The target is H/ACA ribonucleoprotein complex subunit 2 from Aspergillus, part of the machinery that converts uridine to pseudouridine in RNA. The site is a mostly helical surface of nonpolar and charged side chains, bordered by the N-terminal loop.

Target sequence: MRPVFDAVCPMADETLTQEILDLLQQCTQNQQVKKGANEATKSVKHGLSELIVLAGNTDPLAILLHIPALCESKNVPYIFVPSRLALGRACGVKRGVIAVSINSSEASELAAQIRSLKDKKERLAI

Starting 65-residue minibinder: SEEMFEEIRAKIRELAGGDPELLRSLMAARKVVRRIYEANKDVMSDEDAEQEFDIAAEGLIDIAN

A model of the two together, with the target as the first chain:
């Protein structure tokens, strides 16, 4: 297995991955999640995205590379998790999902958790 | 190689066509591809990196239109 993104883009470790997936499950129930590359792209373009989560085992990886580029140009944080199947399960589907957007909401109970993940991602920027 | 990434930069100027938002996105794509290339230089050729950029750029151009 040759993960193309591991060395240059932030990949969440096992603990952070589980935190991201747990939050995604809660955000899905609160209707704050957009699933799929097209919906995630639209969320970033329209300024709705708080955090983009990408699957590091996307094959071929080229199909999602416009999303990190768009995120950097619009200053939207993004992070990779290792498995598209795990990402899909967190969002309530049985198929793999390569990209997910966590969008903003007025629901304050999740806002602090989203901010905590953004802070943890920032600490990985070494 | 540095030469290849300079060719990509020249291509970006043509692709952006004076659109500053698209220019920023294409330059970001070049940066993303360069990070991947540097991390995978044992297995990723210059041609592979150019292909990755071309695919990402096509997506960004479609978004701008």
């Amino acid at each position: 297995m040759r993960p193309v993104f591991d060395a240059v883009c932030p990949m969440a470790d096992e603990t952070l991955t589980q935190e991201i997936l747990d939050l995604l499950q809660q955000c899905t129930q609160n209707q704050q999640v957009k699933k799929g590359a097209n919906e995630a792209t639209k969320s970033v373009k329209h300024g709705l995205s708080e955090l983009i989560v990408l699957a590091g085992n996307t094959d071929p990886l080229a199909i999602l590379l416009h999303i990190p580029a768009l995120c950097e140009s619009k200053n939207v944080p993004y992070i990779f998790v290792p498995s598209r199947l795990a990402l899909g399960r967190a969002c309530g589907v049985k198929r793999g999902v390569i990209a997910v957007s966590i969008n903003s909401s007025e629901a304050s109970e999740l806002a602090a958790q989203i901010r905590s993940l953004k802070d943890k991602k920032e600490r990985l920027a070494i | 190689s540095e030469e290849m990434f300079e060719e990509i930069r020249a291509k970006i100027r043509e692709l952006a066509g004076g659109d500053p938002e698209l220019l920023r996105s294409l330059m970001a794509a070049r940066k993303v591809v360069r990070r991947i290339y540097e991390a995978n230089k044992d297995v990723m050729s210059d041609e592979d990196a150019e292909q990755e950029f071309d695919i990402a750029a096509e997506g960004l151009i479609d978004i701008a239109n």

Every structure and every effect on binding here is a computed prediction, not a measurement. Each step makes substitutions in the current lead, the best binder design so far.

## Step 1: Glu21Lys

Q: Glu21, on binder helix 2, forms a salt bridge with target Lys74. How does Glu21Lys affect binding?

A: Unfavourably: predicted binding suffers, and the starting design remains the current lead. The variant cannot be placed reliably, but replacing an attractive charge pair with two positive charges is a likely cause.

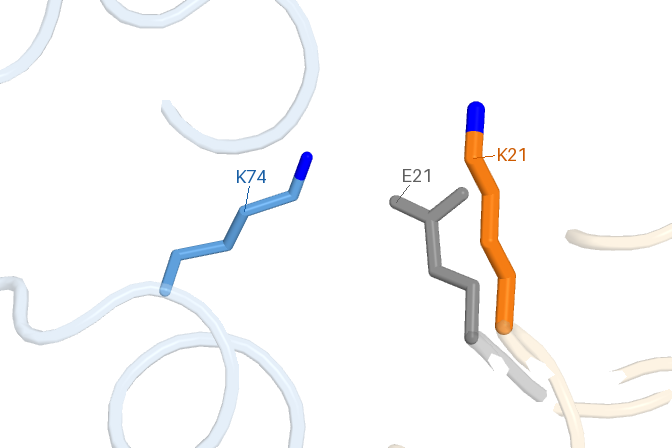
Glu21Lys near target Lys74, with the old side chain gray, the new one orange and target residues blue. Here and below, any dashes link polar atoms that lie close in one sampled model; the text goes by what most predictions agree on, which may be fewer bonds.

## Step 2: Ala29Val/Lys31Ile

Q: On helix 2, Ala29 grazes target Ala69, and Lys31 pairs with target Glu72. Does binding rise after Ala29Val/Lys31Ile?

A: No, it is predicted to fall, and both are dropped. No dependable structure emerges. Crowding at position 29 or the missing charge pair could be responsible.

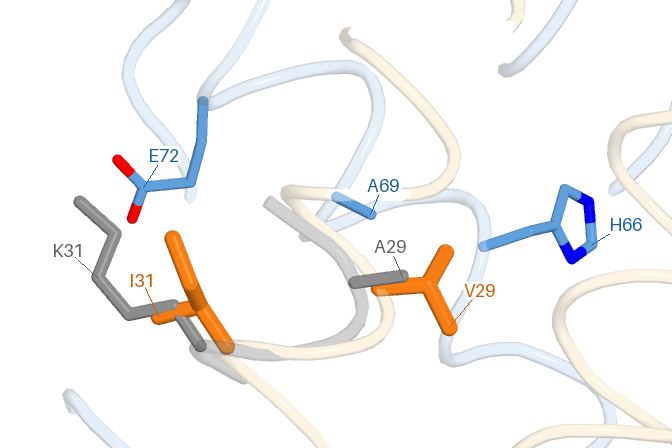
Ala29Val/Lys31Ile with target His66, Ala69 and Glu72.

## Step 3: Arg35Ile/Leu60Phe

Q: Arg35 on helix 2 makes a salt bridge to target Glu72, while Leu60 on helix 3 rests against target His66 and Leu70. Is Arg35Ile/Leu60Phe a better, worse or equivalent binder?

A: A far worse one, by prediction, so it is discarded. Its placement is uncertain. Isoleucine cannot form the salt bridge, and phenylalanine may fit leucine's space poorly.

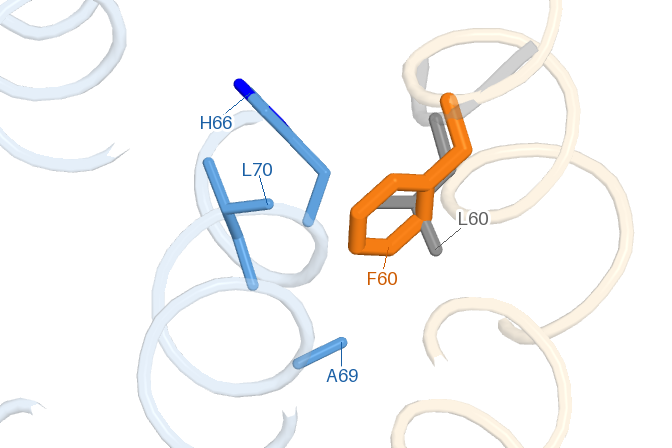
Leu60Phe, overlaid on the earlier pose, with target His66, Ala69 and Leu70.

## Step 4: Arg35Gln/Leu60Lys

Q: With Arg35 still meeting target Glu72, and Leu60 target His66 and Leu70, would Arg35Gln/Leu60Lys make the binder better?

A: Probably not; predicted binding looks far worse, and the lead stands. The geometry is unresolved, but glutamine lacks arginine's charge, and lysine would bring a charge into a largely nonpolar contact.

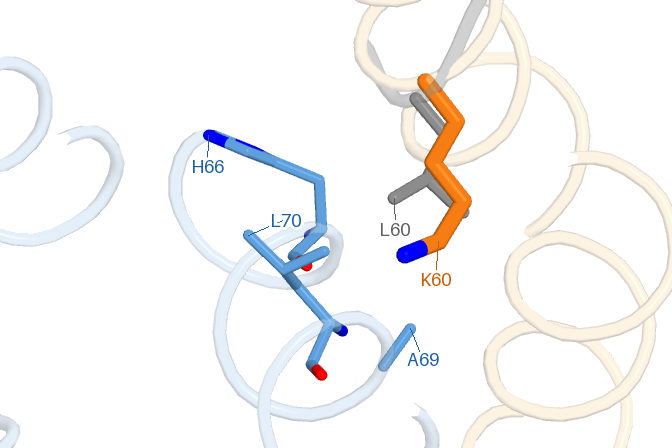
Leu60Lys, overlaid on the earlier pose, with target His66, Ala69 and Leu70.

## Step 5: Val32Asp/Asn40Arg

Q: Val32 on helix 2 lies against target Pro68, and Asn40 in the following loop hydrogen-bonds to the backbone of target Val4. Is Val32Asp/Asn40Arg a good or bad idea?

A: A bad idea: modelled binding drops sharply, and neither is kept. No trustworthy arrangement appears. Burying aspartate against proline would strip water from its charge, a plausible cost, though arginine may contribute.

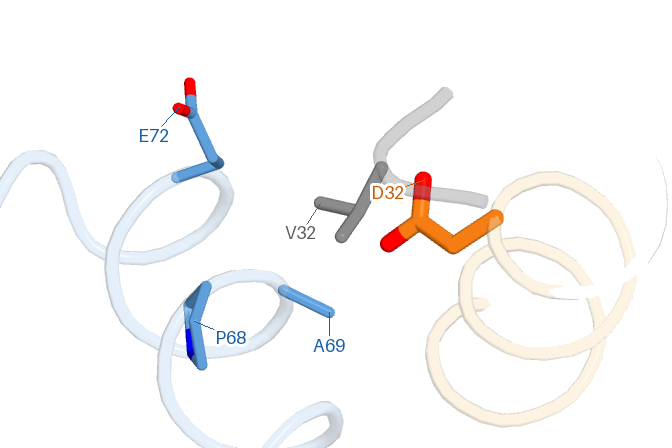
Val32Asp with target Pro68, Ala69 and Glu72.

## Step 6: Val43Pro/Leu60Val

Q: Binder loop residue Val43 brushes target Arg2, and Leu60 contacts target His66 and Leu70. What is the effect of Val43Pro/Leu60Val?

A: Unfavourable: computed binding weakens, leaving the lead unchanged. The new contacts are uncertain. Valine may be too short to replace leucine, or proline may constrain the loop awkwardly.

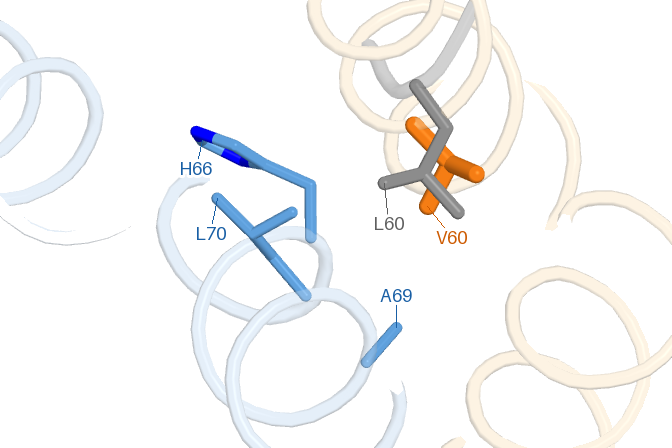
Leu60Val with target His66, Ala69 and Leu70.

## Step 7: Ser25Asp/Gly59Lys

Q: Ser25 on helix 2 hydrogen-bonds to target Ser73, and Gly59 on helix 3 scarcely reaches target His66. Does binding rise after Ser25Asp/Gly59Lys?

A: Yes, predicted binding rises, and this becomes the current lead. Asp25 keeps the hydrogen bond, Lys59 lies along target Ile63 and His66, and binder Asn40 gains contact with target Pro3. Lysine's long chain plausibly covers surface that glycine leaves bare, while aspartate may suit nearby target Lys74. Their contributions cannot be separated.

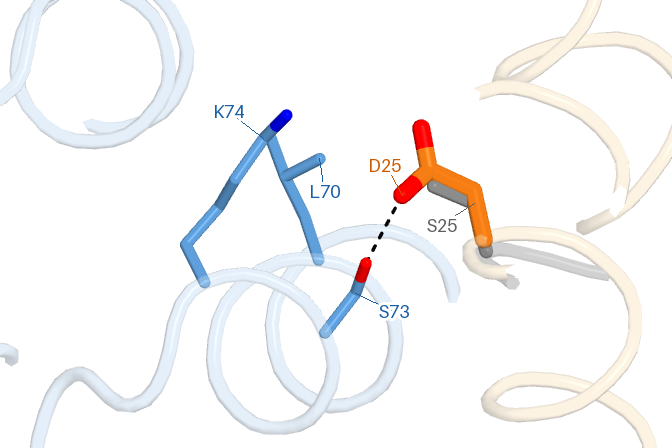
Ser25Asp with target Leu70, Ser73 and Lys74.

## Step 8: Ile36Tyr/Asn40Ile

Q: Ile36 on helix 2 touches target Pro3, Phe5 and Leu65; Asn40 meets target Pro3 and Val4. Is Ile36Tyr/Asn40Ile better, worse or equivalent?

A: Far worse in the prediction, so it is set aside. Tyr36 retains target Phe5 and Leu65, and Ile40 touches target Pro3 without the backbone hydrogen bond. The binder shifts, parting its Ala28 from target Ala69 and its Val32 from target Pro68. Tyrosine's bulk may displace the helix.

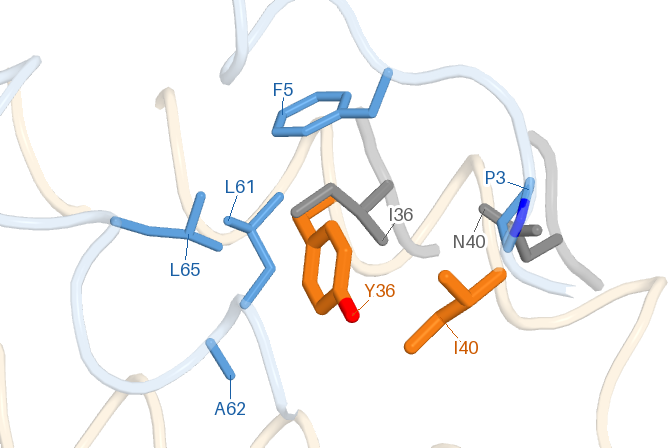
Ile36Tyr/Asn40Ile, with the old binder overlaid on the new pose, near target Pro3, Phe5 and Leu65.

## Step 9: Asn40Glu/Ala56Leu

Q: Asn40 contacts target Pro3 and Val4, and Ala56 on helix 3 contacts target Leu65 and His66. Would Asn40Glu/Ala56Leu improve the binder?

A: Probably not; predicted binding looks about the same, and the lead stays. Glu40 only skims target Val4, while Leu56 keeps alanine's partners. Binder Asp25 gains a salt bridge to target Lys74, but binder Glu52 and Ile55 leave target Ala62, so gains and losses may cancel.

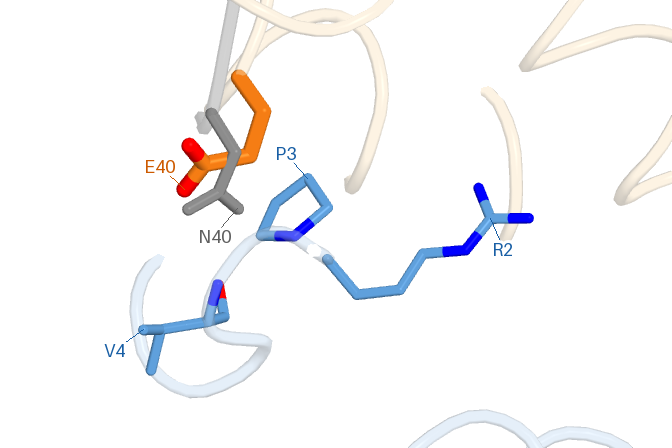
Asn40Glu with target Arg2, Pro3 and Val4.

## Step 10: Val32Met/Lys59Gly

Q: Val32 sits against target Pro68, and Lys59 against target Ile63 and His66. Val32Met/Lys59Gly: good idea or bad?

A: Bad; expected binding drops, and the pair is rejected. Met32 reaches target Leu65, Pro68 and Ala69, but Gly59 hardly meets target His66. Losing lysine's contacts is a reasonable explanation, although methionine could also crowd the interface.

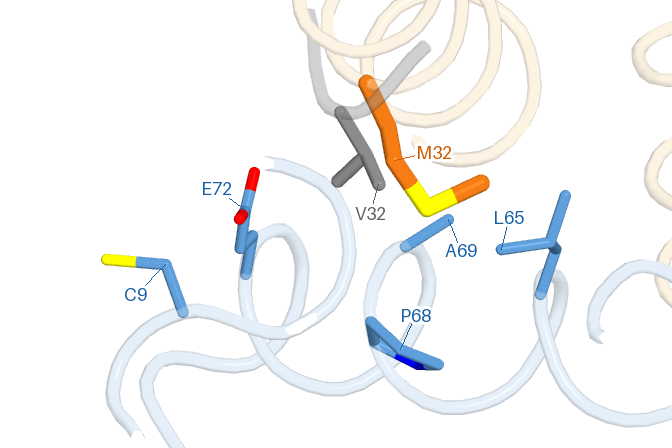
Val32Met with target Leu65, Pro68 and Ala69.

## Step 11: Lys31Leu/Asn40Gln

Q: Lys31 pairs with target Glu72, and Asn40 meets target Pro3 and Val4. What does Lys31Leu/Asn40Gln do to binding?

A: The effect is neutral: predicted binding is essentially unaltered, and the lead is retained. Leu31 makes no lasting contact, while Gln40 settles against target Phe5 and Ala7. Either this salt bridge is dispensable or glutamine offsets its loss, it seems.

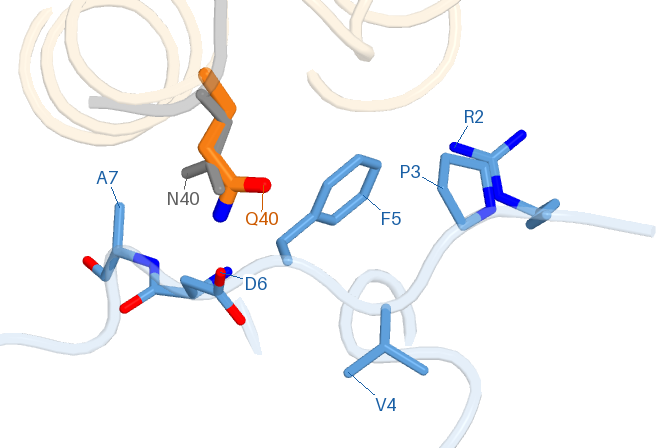
Asn40Gln with target Pro3, Val4, Phe5 and Ala7.

## Step 12: Leu60Gly/Ile63Val

Q: Leu60 touches target His66 and Leu70. Binder Ile63, also on helix 3, contacts target Thr41 and Lys45, its backbone hydrogen-bonding to the latter. Does binding rise after Leu60Gly/Ile63Val?

A: No, computed binding falls steeply, and neither is adopted. The complex is poorly defined. Both substitutions remove nonpolar surface, and glycine may also loosen the helix.

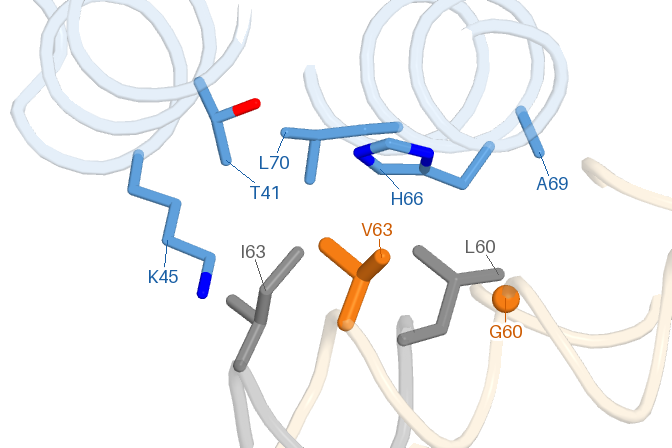
Leu60Gly/Ile63Val with target Thr41, Lys45, His66 and Leu70.

## Step 13: Arg24Tyr/Val32Gln

Q: Arg24 on helix 2 hydrogen-bonds to target Ser73, near the similarly charged target Lys74; Val32 touches target Pro68. Is Arg24Tyr/Val32Gln better, worse or equivalent?

A: Much worse, as modelled, so the lead holds. No reliable placement results. As in step 5, a polar group at position 32 may suit the proline poorly, though removing arginine could matter too.

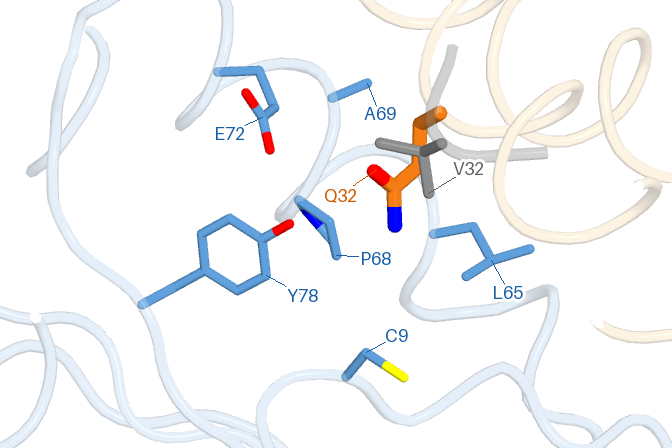
Val32Gln with target Leu65, Pro68, Ala69 and Glu72.

## Step 14: Lys31Tyr/Asn40Val

Q: Lys31 bridges to target Glu72, and Asn40 contacts target Pro3 and Val4. Would Lys31Tyr/Asn40Val make a better binder?

A: Probably not; predicted binding looks far worse, and both are dropped. There are no dependable contacts to explain this. Since step 11 tolerates replacing both residues, the particular replacements are suspect: tyrosine is bulky, and valine, like isoleucine in step 8, branches next to the loop's backbone.

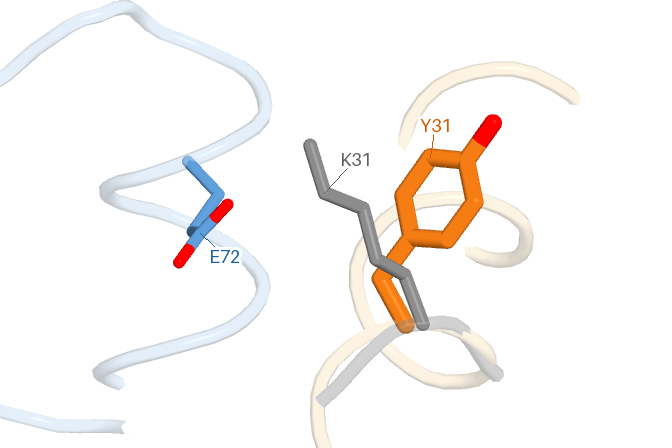
Lys31Tyr, overlaid on the earlier pose, with target Glu72.

## Step 15: Glu52Met

Q: Glu52 on helix 3 lies against target Ala62 and Leu65 and hydrogen-bonds to that alanine's backbone. Is Glu52Met a good or bad idea?

A: A good idea: predicted affinity rises greatly, giving a new current lead. Met52 nestles among target Leu61, Ala62 and Leu65, while binder Asn40 trades target Pro3 and Val4 for Phe5. This lone substitution earns the credit. Methionine probably matches the nonpolar patch and avoids partly burying a charge, outweighing the lost hydrogen bond.

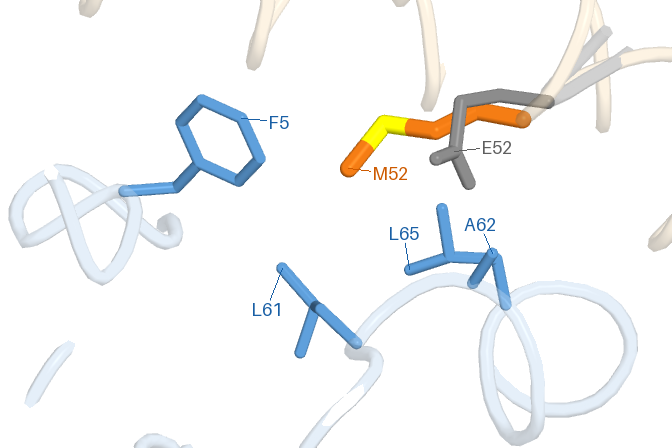
Glu52Met with target Phe5, Leu61, Ala62 and Leu65.

## Step 16: Ala29Leu/Ile55Val

Q: Ala29 just reaches target Ala69, and Ile55 on helix 3 rests on target Ala62. How does Ala29Leu/Ile55Val affect binding?

A: Very unfavourably: modelled binding suffers badly, and the pair is discarded. Leu29 meets target Leu65, His66 and Ala69, and Val55 target Ala62 and Ile63. However, the binder moves, losing Arg35's hydrogen bond to target Tyr78 and the contacts of Ala39 and Asn40 with the target's N-terminal loop. Leucine may act as a wedge, consistent with step 2.

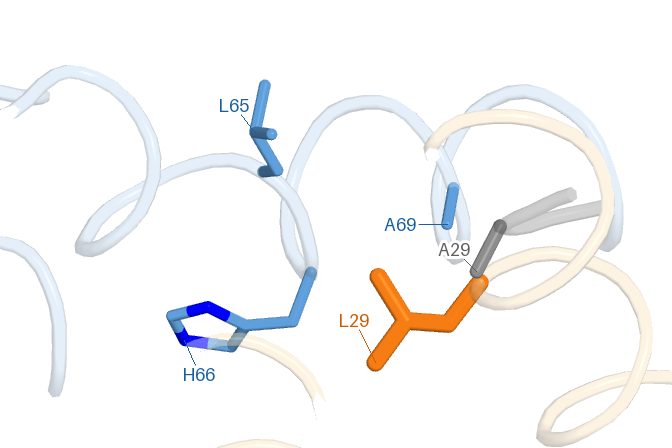
Ala29Leu with target Leu65, His66 and Ala69.

## Step 17: Ile55Val/Ile61Val

Q: Ile55 touches target Ala62, whereas Ile61, on the same binder helix, has no consistent target partner. Does binding rise after Ile55Val/Ile61Val?

A: Yes, it is predicted to rise, and this becomes the current lead. Val55 still touches target Ala62 and Val61 still lacks a partner, so the contacts do not explain the gain. Valine's acceptability at 55 does point towards Leu29 as the trouble in step 16.

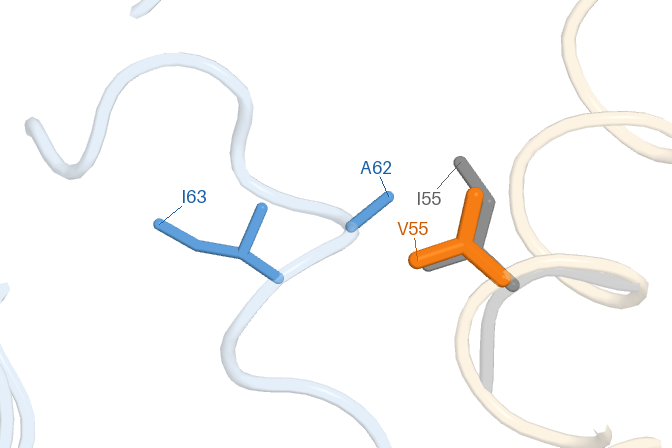
Ile55Val with target Ala62 and Ile63.

## Step 18: Arg24Glu/Lys59Glu

Q: Arg24 sits near positively charged target Lys74, and Lys59 lies along target Ile63 and His66. Is Arg24Glu/Lys59Glu better, worse or equivalent?

A: Far worse by prediction, so the lead is unchanged. The variant's position is uncertain. Glu24 might be expected to relieve repulsion, but Glu59 may cover the target less well than lysine, and both add negative charge to an already acidic binder.

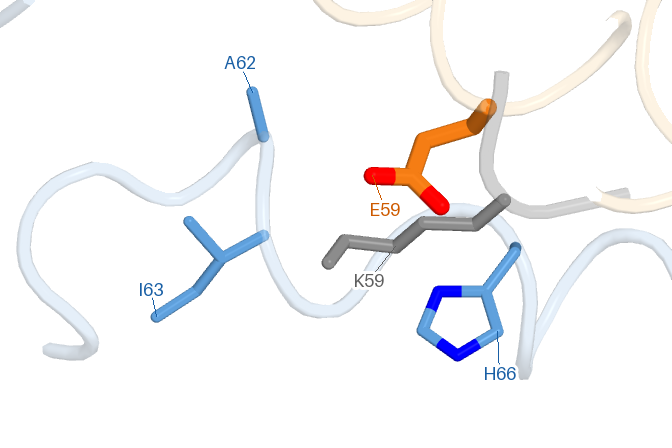
Lys59Glu, overlaid on the earlier pose, with target Ala62, Ile63 and His66.

## What this target wants

The best design comes from step 17 and carries Ser25Asp/Glu52Met/Ile55Val/Gly59Lys/Ile61Val. Its interface is confidently modelled, and it is predicted to bind far better than the start.

Final sequence: SEEMFEEIRAKIRELAGGDPELLRDLMAARKVVRRIYEANKDVMSDEDAEQMFDVAAEKLVDIAN

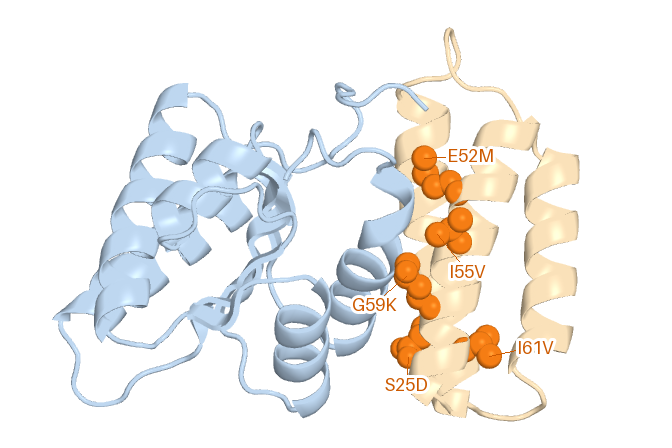
The final complex, with the target pale blue, the binder pale orange and side chains that differ from the start as orange spheres.

The predictions favour nonpolar contact along binder helix 3. The clearest case is methionine at 52, which ends up against target Met1, Ala62 and Leu65. Paired substitutions also support Lys59 along target Ile63 and His66, and Leu60 against target His66 and Leu70, with binder Ile63 retained beside target Thr41 and Lys45.

On helix 2, they favour a small Ala29 and aliphatic Val32 and Ile36, flanked by polar partners: Glu21 for target Lys74, Asp25 for target Ser73, and Arg35 for target Glu72 and Tyr78. Binder positions 31, 40 and 56 tolerate some replacements.

They argue against lysine at 21 and glutamate at 52. Less certainly, because these substitutions come in pairs, they disfavour added bulk at 29 or 36, polar residues at 32, valine or isoleucine at 40, glycine or glutamate at 59, and every tested replacement of Arg35 or Leu60.